Biochemist: The starting design is a 73-residue minibinder against a HAD family phosphatase from Bacteroidales.

Target: MNTFKVALFDLDGTLMDTEGQYTVFWGKMAAKYRPDVPNLEQIIKGTTLTQIFERYFPDKNWQEEITLALDEWEKQMDYVFIPGALDFIHDIKSHGVRCAIVTSSNIKKMEVVADKVPEFRTLFDRILTSEDFAASKPNPDCYLKGASVFDCKKEECVVFEDAFTGLQAGMSAGIYTIGLATNNSRAQIQDKCNHVLDNFEGLTYDRVTALINE

Starting design: NEAERARIREQIRMLQEFYQLLQGDLNRLKAEYEANLGDSAMAQHLKDAIFVTEAMMSQVANVIAELEAQLAQ

Structure prediction before any mutation:
Amino acid sequence: MNTFKVALFDLDGTLMDTEGQYTVFWGKMAAKYRPDVPNLEQIIKGTTLTQIFERYFPDKNWQEEITLALDEWEKQMDYVFIPGALDFIHDIKSHGVRCAIVTSSNIKKMEVVADKVPEFRTLFDRILTSEDFAASKPNPDCYLKGASVFDCKKEECVVFEDAFTGLQAGMSAGIYTIGLATNNSRAQIQDKCNHVLDNFEGLTYDRVTALINE
Amino acid sequence: NEAERARIREQIRMLQEFYQLLQGDLNRLKAEYEANLGDSAMAQHLKDAIFVTEAMMSQVANVIAELEAQLAQ
């Protein structure tokens, strides 16, 4: 029977209920800079800031203005765990599982999160940010790096993700990938990962171990 | 009402046009990928760009489908 020793978590939309607040922000940016692209805030879900800028906001002055506005927005956001996330992390840690954040966010944002959610600094064994990776999601680099910092094989890891690019990163890394239908529907992600959950409520070490061995 | 329905139809039209632009981008990226198979770093970069473009197109299609459902009500 295979078990897992490392849990690799995306942050936004997976552990933290933040995507609705980002949708509001990007709705404001779309209205200001790109009113010609209706529903832009929905279209950009699951992409990185670099990808958003390159495709939709190519003007460098826009990028500077948006970056400053985004930094301020992130300081004012609420950082609330996705239902069941905290209980699940405690459960798997009680079974000796090491936990890491693997985020496309930068270290500046992660300091804001850690200041607002103090247990964040002690809950995770590692926090890996965009500065730690050679390439952005969907490239598997971030999740392979997540496995390597614990000296674990990819077969000993599990990825938790909600976004198209993150799900692809986990799957391309060859790591068992559990998708969270928090922002994309179950129908949208069911073919992009090994298993789909609505959230972490009721999830346990034993349940994930069972899923890996199905 | 009819004014709201007209706004929705115009949004669908704009999104369909944008979808076609993304399709053109996708076709170009696929051709570039095939032309660069011998350069592994470039091929990987192009493969990632293809994936992102396909993901964007999927989201545009989802929004169009939602708007079409609103018109059918």

How does it sit?

Structural biologist: Every structure and binding effect here is predicted, and none is measured. On binder helix 1, Q11, M14 and L15 gather around target P38, F18 meets target Y56, and D25 forms a salt bridge with target R55. Helix 2 runs from target P138 and N139, past F164, R55 and Y56, to I43 and N39.

Biochemist: What about mutating the binder from E to A at position 34 and H to Y at position 45?

Structural biologist: Neither original residue has a steady target contact. Computed binding is about the same, and the replacements also stay clear of the target.

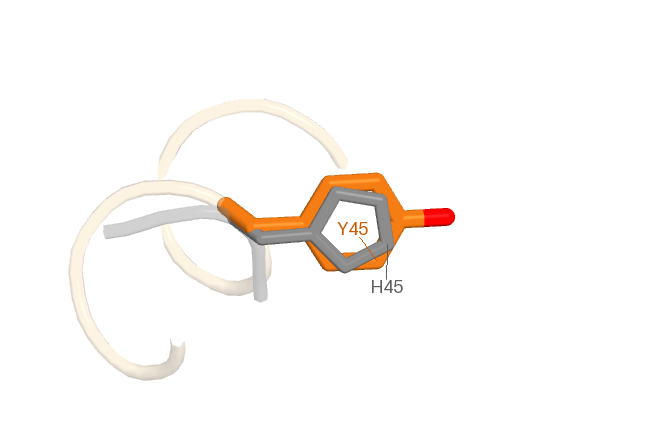
H to Y at position 45, old side chain gray and new orange; target residues, blue in close-ups, are too distant to appear. In every panel, a dashed line is a polar contact in that particular model; a bond that most other predictions lack is treated as absent in the text.

Biochemist: And A to G at position 55?

Structural biologist: The alanine rests against target F164. This mutant scores level with the parent sequence, our best design so far. Glycine loses the contact, suggesting that the methyl group contributes little.

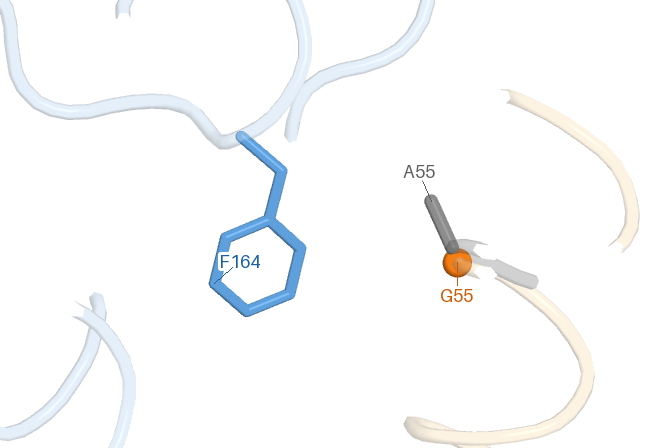
A to G at position 55, with target F164.

Biochemist: Q to S at position 44?

Structural biologist: The glutamine only grazes target N139. Predicted affinity hardly moves. Serine grazes the same residue, and binder Q11 loses contact with target P38 at no evident cost.

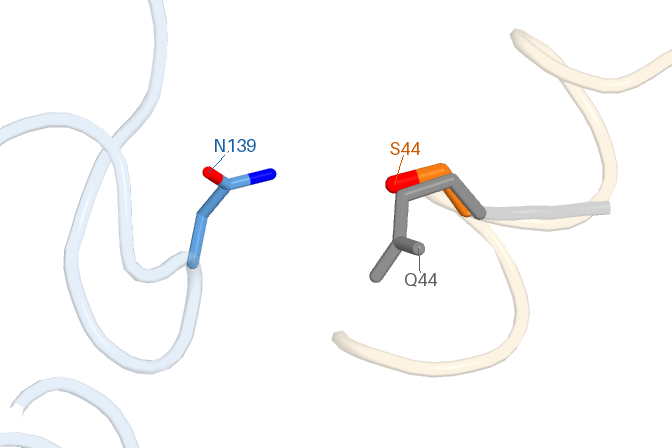
Q to S at position 44, with target N139.

Biochemist: S to M at position 58, together with Q to V at position 59?

Structural biologist: The serine brushes target F164, while the glutamine contacts target I43 and F164 and hydrogen-bonds to N184. The predicted effect is neutral. Methionine lies against target F164 and K192, and valine keeps only I43, so gains and losses may cancel.

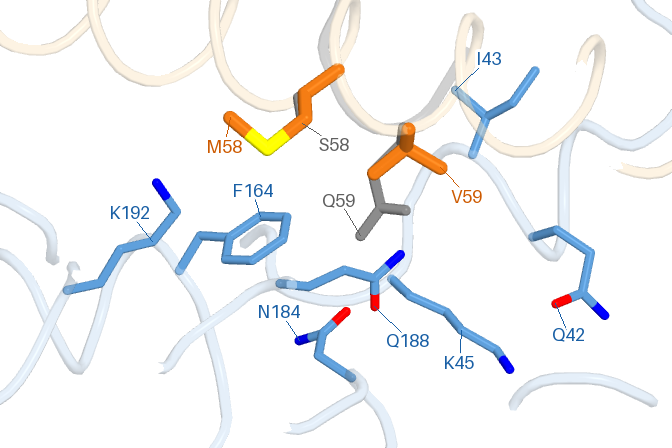
S to M at position 58 and Q to V at position 59, with target I43, F164, N184 and K192.

Biochemist: M to E at position 14, with D to P at position 48?

Structural biologist: The methionine touches target D36 and P38; the aspartate touches target P138 and hydrogen-bonds to N139. This mutant is far less likely to bind, by the model, and cannot be placed reliably. Proline may disrupt helix 2, and glutamate may repel target D36, but their effects cannot be separated.

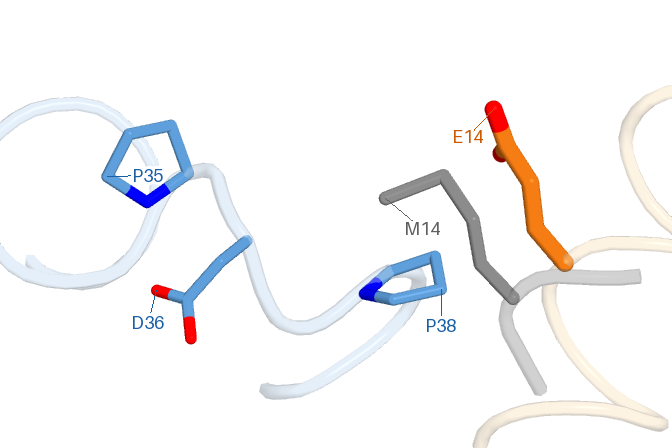
M to E at position 14, with target P35, D36 and P38.

Biochemist: What does L to F at position 15 do?

Structural biologist: The leucine sits against target P38. Predicted affinity falls. The ring may be too bulky, though the binder's placement is too uncertain for contacts to explain the result.

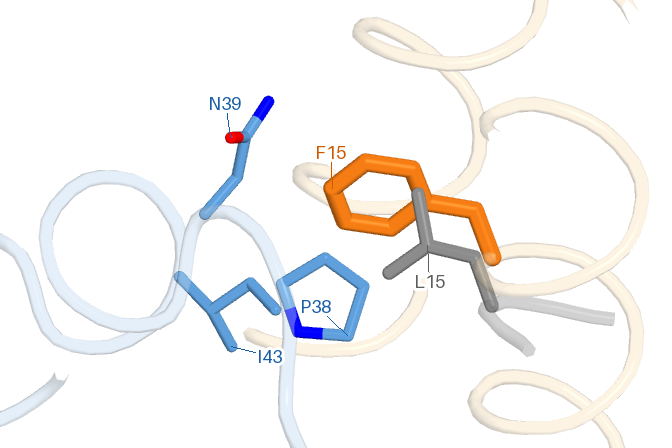
L to F at position 15, with target P38, N39 and I43.

Biochemist: M to L at position 14?

Structural biologist: The methionine spans target D36 and P38. Computed binding holds steady. Leucine keeps P38, and binder L22 picks up target R55, so another hydrophobic side chain seems adequate here.

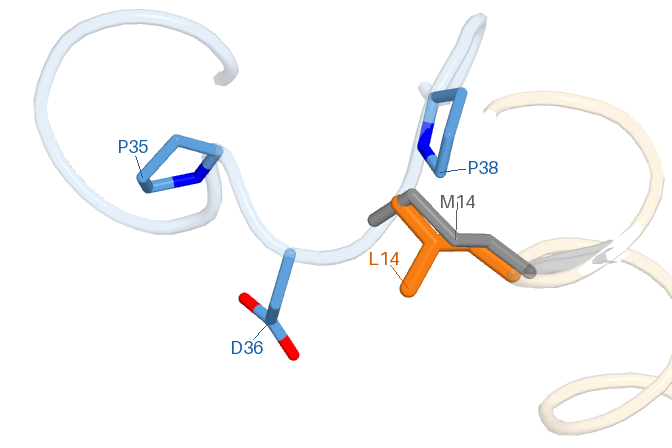
M to L at position 14, with target P35, D36 and P38.

Biochemist: F to Y at position 18?

Structural biologist: The phenylalanine leans on target Y56. The mutant scores about even with the parent sequence, still the starting design. Tyrosine adds a hydrogen bond to that same residue, which may only repay the cost of taking its hydroxyl out of water.

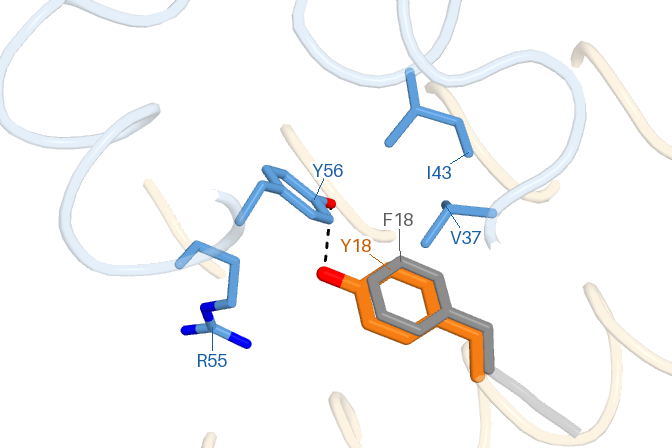
F to Y at position 18, with target V37, I43, R55 and Y56.

Biochemist: How about M to F at position 56?

Structural biologist: The methionine contacts target R55 and Y56. Predicted affinity rises, and this mutant becomes the parent sequence. Phenylalanine keeps both contacts and also reaches target I43, I44 and T47. Its broad, rigid ring probably fills this largely hydrophobic patch better than a flexible chain does. Binder L22 also gains contact with target R55.

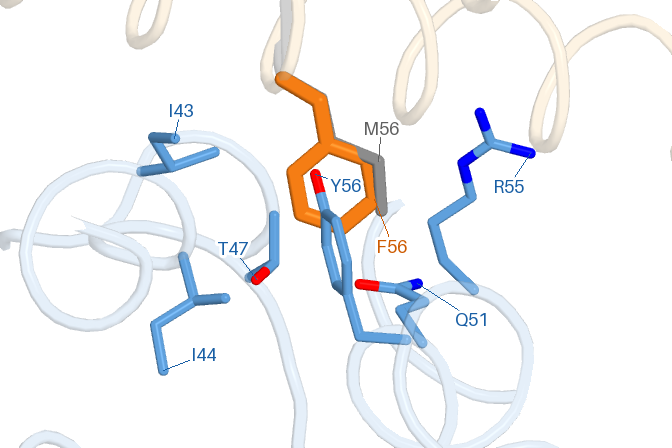
M to F at position 56, with target I43, I44, T47, R55 and Y56.

Biochemist: Q to E at position 16, plus A to L at position 55?

Structural biologist: The glutamine has no lasting target contact, and the alanine touches target F164. Computed binding goes up sharply, and both mutations are carried forward. Glutamate stays off the target, while leucine meets F164, plausibly burying more of its ring. That makes leucine the likelier cause, though no mutant isolates it. The gain comes despite binder Q59 losing target F164 and its hydrogen bond to N184.

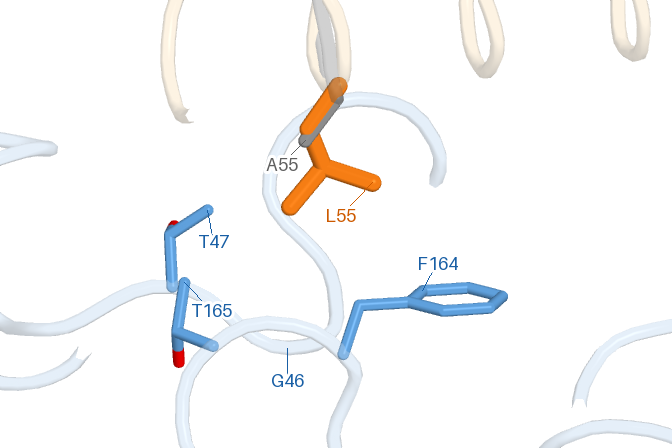
A to L at position 55, with target G46, T47, F164 and T165.

Biochemist: L to M at position 55, with V to I at position 63?

Structural biologist: The leucine contacts target F164, and the valine target N39. This mutant scores below the parent sequence. Methionine touches target T47, F164 and T165, and isoleucine keeps N39. Target R55 gains binder F18 but loses binder L22. Methionine's flexibility or isoleucine's bulk could be the cost; touching more residues need not mean a better fit.

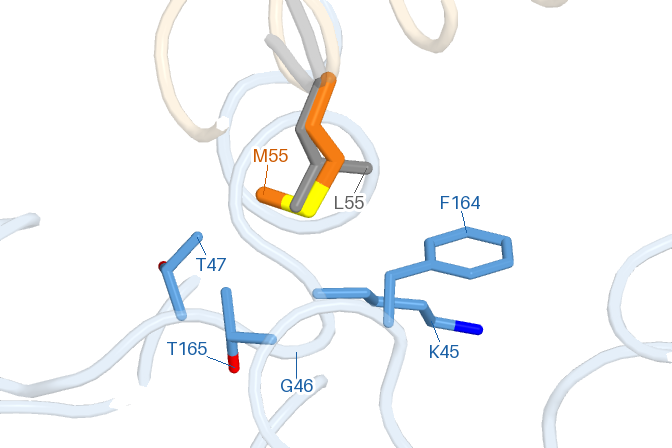
L to M at position 55, with target T47, F164 and T165.

Biochemist: Q to Y at position 11, and M to N at position 14?

Structural biologist: Both original residues touch target P38, and the methionine also reaches D36. The predicted effect is negative. Tyrosine keeps P38, but asparagine merely skims D36, and binder F18 loses a contact with target V37. Losing hydrophobic cover over this target loop is a plausible reason, although tyrosine may share the blame.

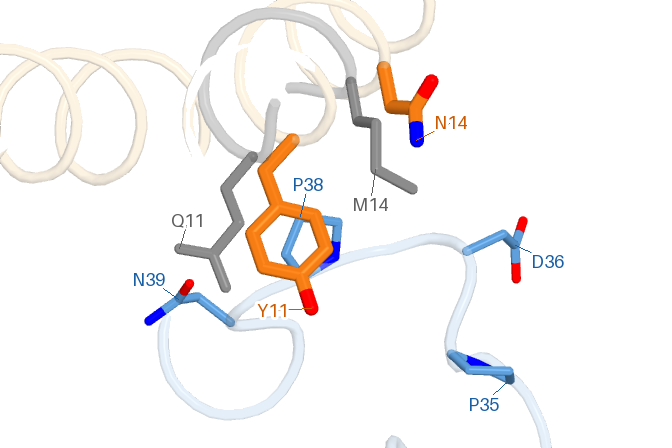
Q to Y at position 11 and M to N at position 14, with target D36 and P38.

Biochemist: Q to N at position 59?

Structural biologist: The glutamine now rests only on target I43. Predicted affinity is essentially unchanged. Asparagine keeps that contact and hydrogen-bonds to the backbone of target I43 and K45, while binder L22 loses target R55. The new bonds may simply replace bonds to water.

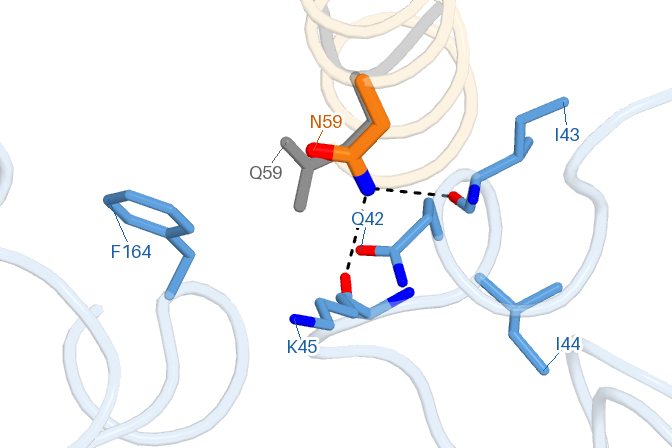
Q to N at position 59, with target I43, K45 and F164.

Biochemist: D to L at position 48, with F to D at position 56?

Structural biologist: The aspartate touches target P138 and hydrogen-bonds to N139; the phenylalanine sits among target I43, I44, T47, R55 and Y56. Computed binding goes down steeply. Leucine keeps only P138. The new aspartate touches target I43, forms a salt bridge with R55 and hydrogen-bonds to Y56, but loses I44 and T47. Binder L22 and D25 also let go of target R55, and binder F51 of target F164. Burying a charge where the ring sat is probably costly, and the lost N139 bond may add to it.

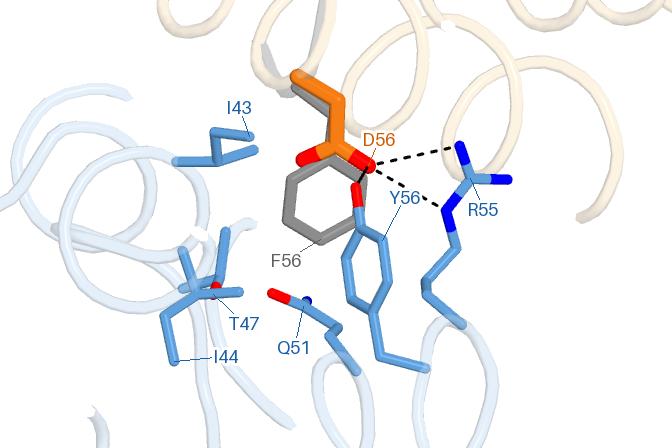
F to D at position 56, with target I43, I44, T47, R55 and Y56.

Biochemist: F to E at position 18, plus L to K at position 67?

Structural biologist: The phenylalanine contacts target V37 and Y56, and the leucine just reaches target N39. This mutant is more likely to bind, by the model, and becomes the parent sequence. Glutamate forms a salt bridge with target R55 and hydrogen-bonds to Y56 while still lying against it. Lysine hydrogen-bonds to target N39. Both appear to suit their polar partners, and either could supply the gain.

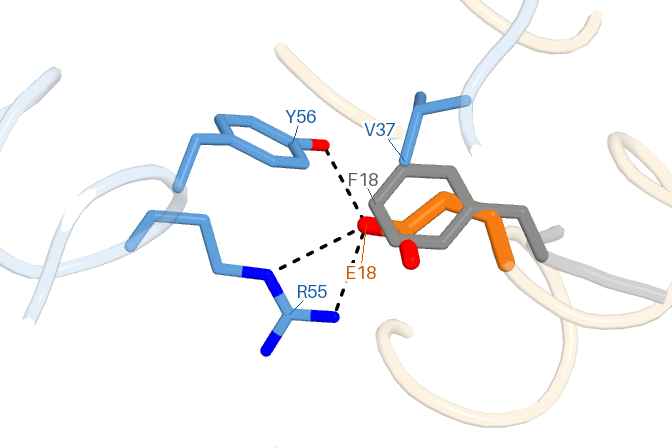
F to E at position 18, with target V37, R55 and Y56.

Biochemist: And L to F at position 15 in this parent sequence?

Structural biologist: The leucine still sits on target P38. Predicted affinity falls a long way. Phenylalanine contacts target V37, P38 and I43, so contacts alone do not explain the drop. Since it fares worse in both backgrounds, the ring probably crowds this spot.

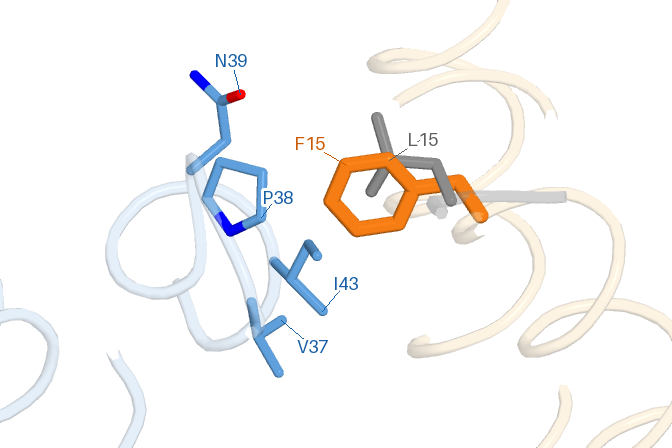
L to F at position 15, with target V37, P38, N39 and I43.

Biochemist: Which design comes out best overall?

Structural biologist: The one carrying Q to E at position 16, F to E at position 18, A to L at position 55, M to F at position 56 and L to K at position 67. It scores far above the start, and its interface is predicted with confidence.

Final design: NEAERARIREQIRMLEEEYQLLQGDLNRLKAEYEANLGDSAMAQHLKDAIFVTELFMSQVANVIAEKEAQLAQ

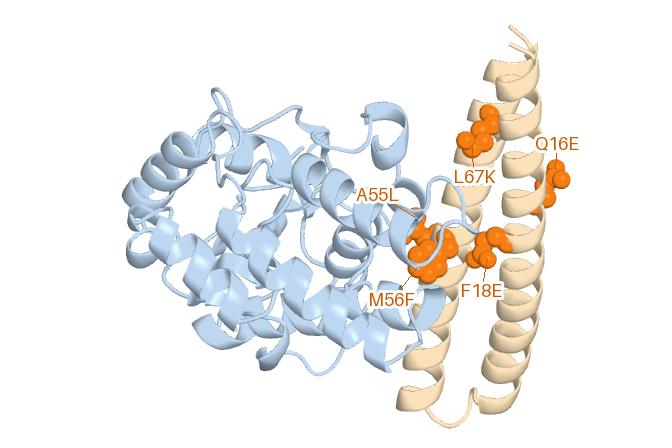
The final complex, with the target pale blue, the binder pale orange and side chains that differ from the start as orange spheres.

Biochemist: So what does this target want from a binder?

Structural biologist: The predictions favor a hydrophobic center on helix 2. The clearest case is an aromatic ring at binder position 56 against target I43, I44, T47, R55 and Y56, probably helped by leucine at 55 against target F164. Binder F51, V52 and V60 extend that surface, though no mutant tests them. On helix 1, the target's P38 loop appears to suit leucine at 15 and methionine or leucine at 14.

Around that center, the favored design has polar partners: acidic residues at binder positions 18 and 25 for target R55, aspartate at 48 for target N139, and lysine at 67 for target N39. Binder positions 34, 44, 45, 58 and 59 tolerate the mutations tried.

The predictions argue against phenylalanine at binder position 15. Less certainly, because these come from paired mutations, they disfavor polar residues at 14, proline or leucine at 48, methionine at 55 and a negative charge at 56.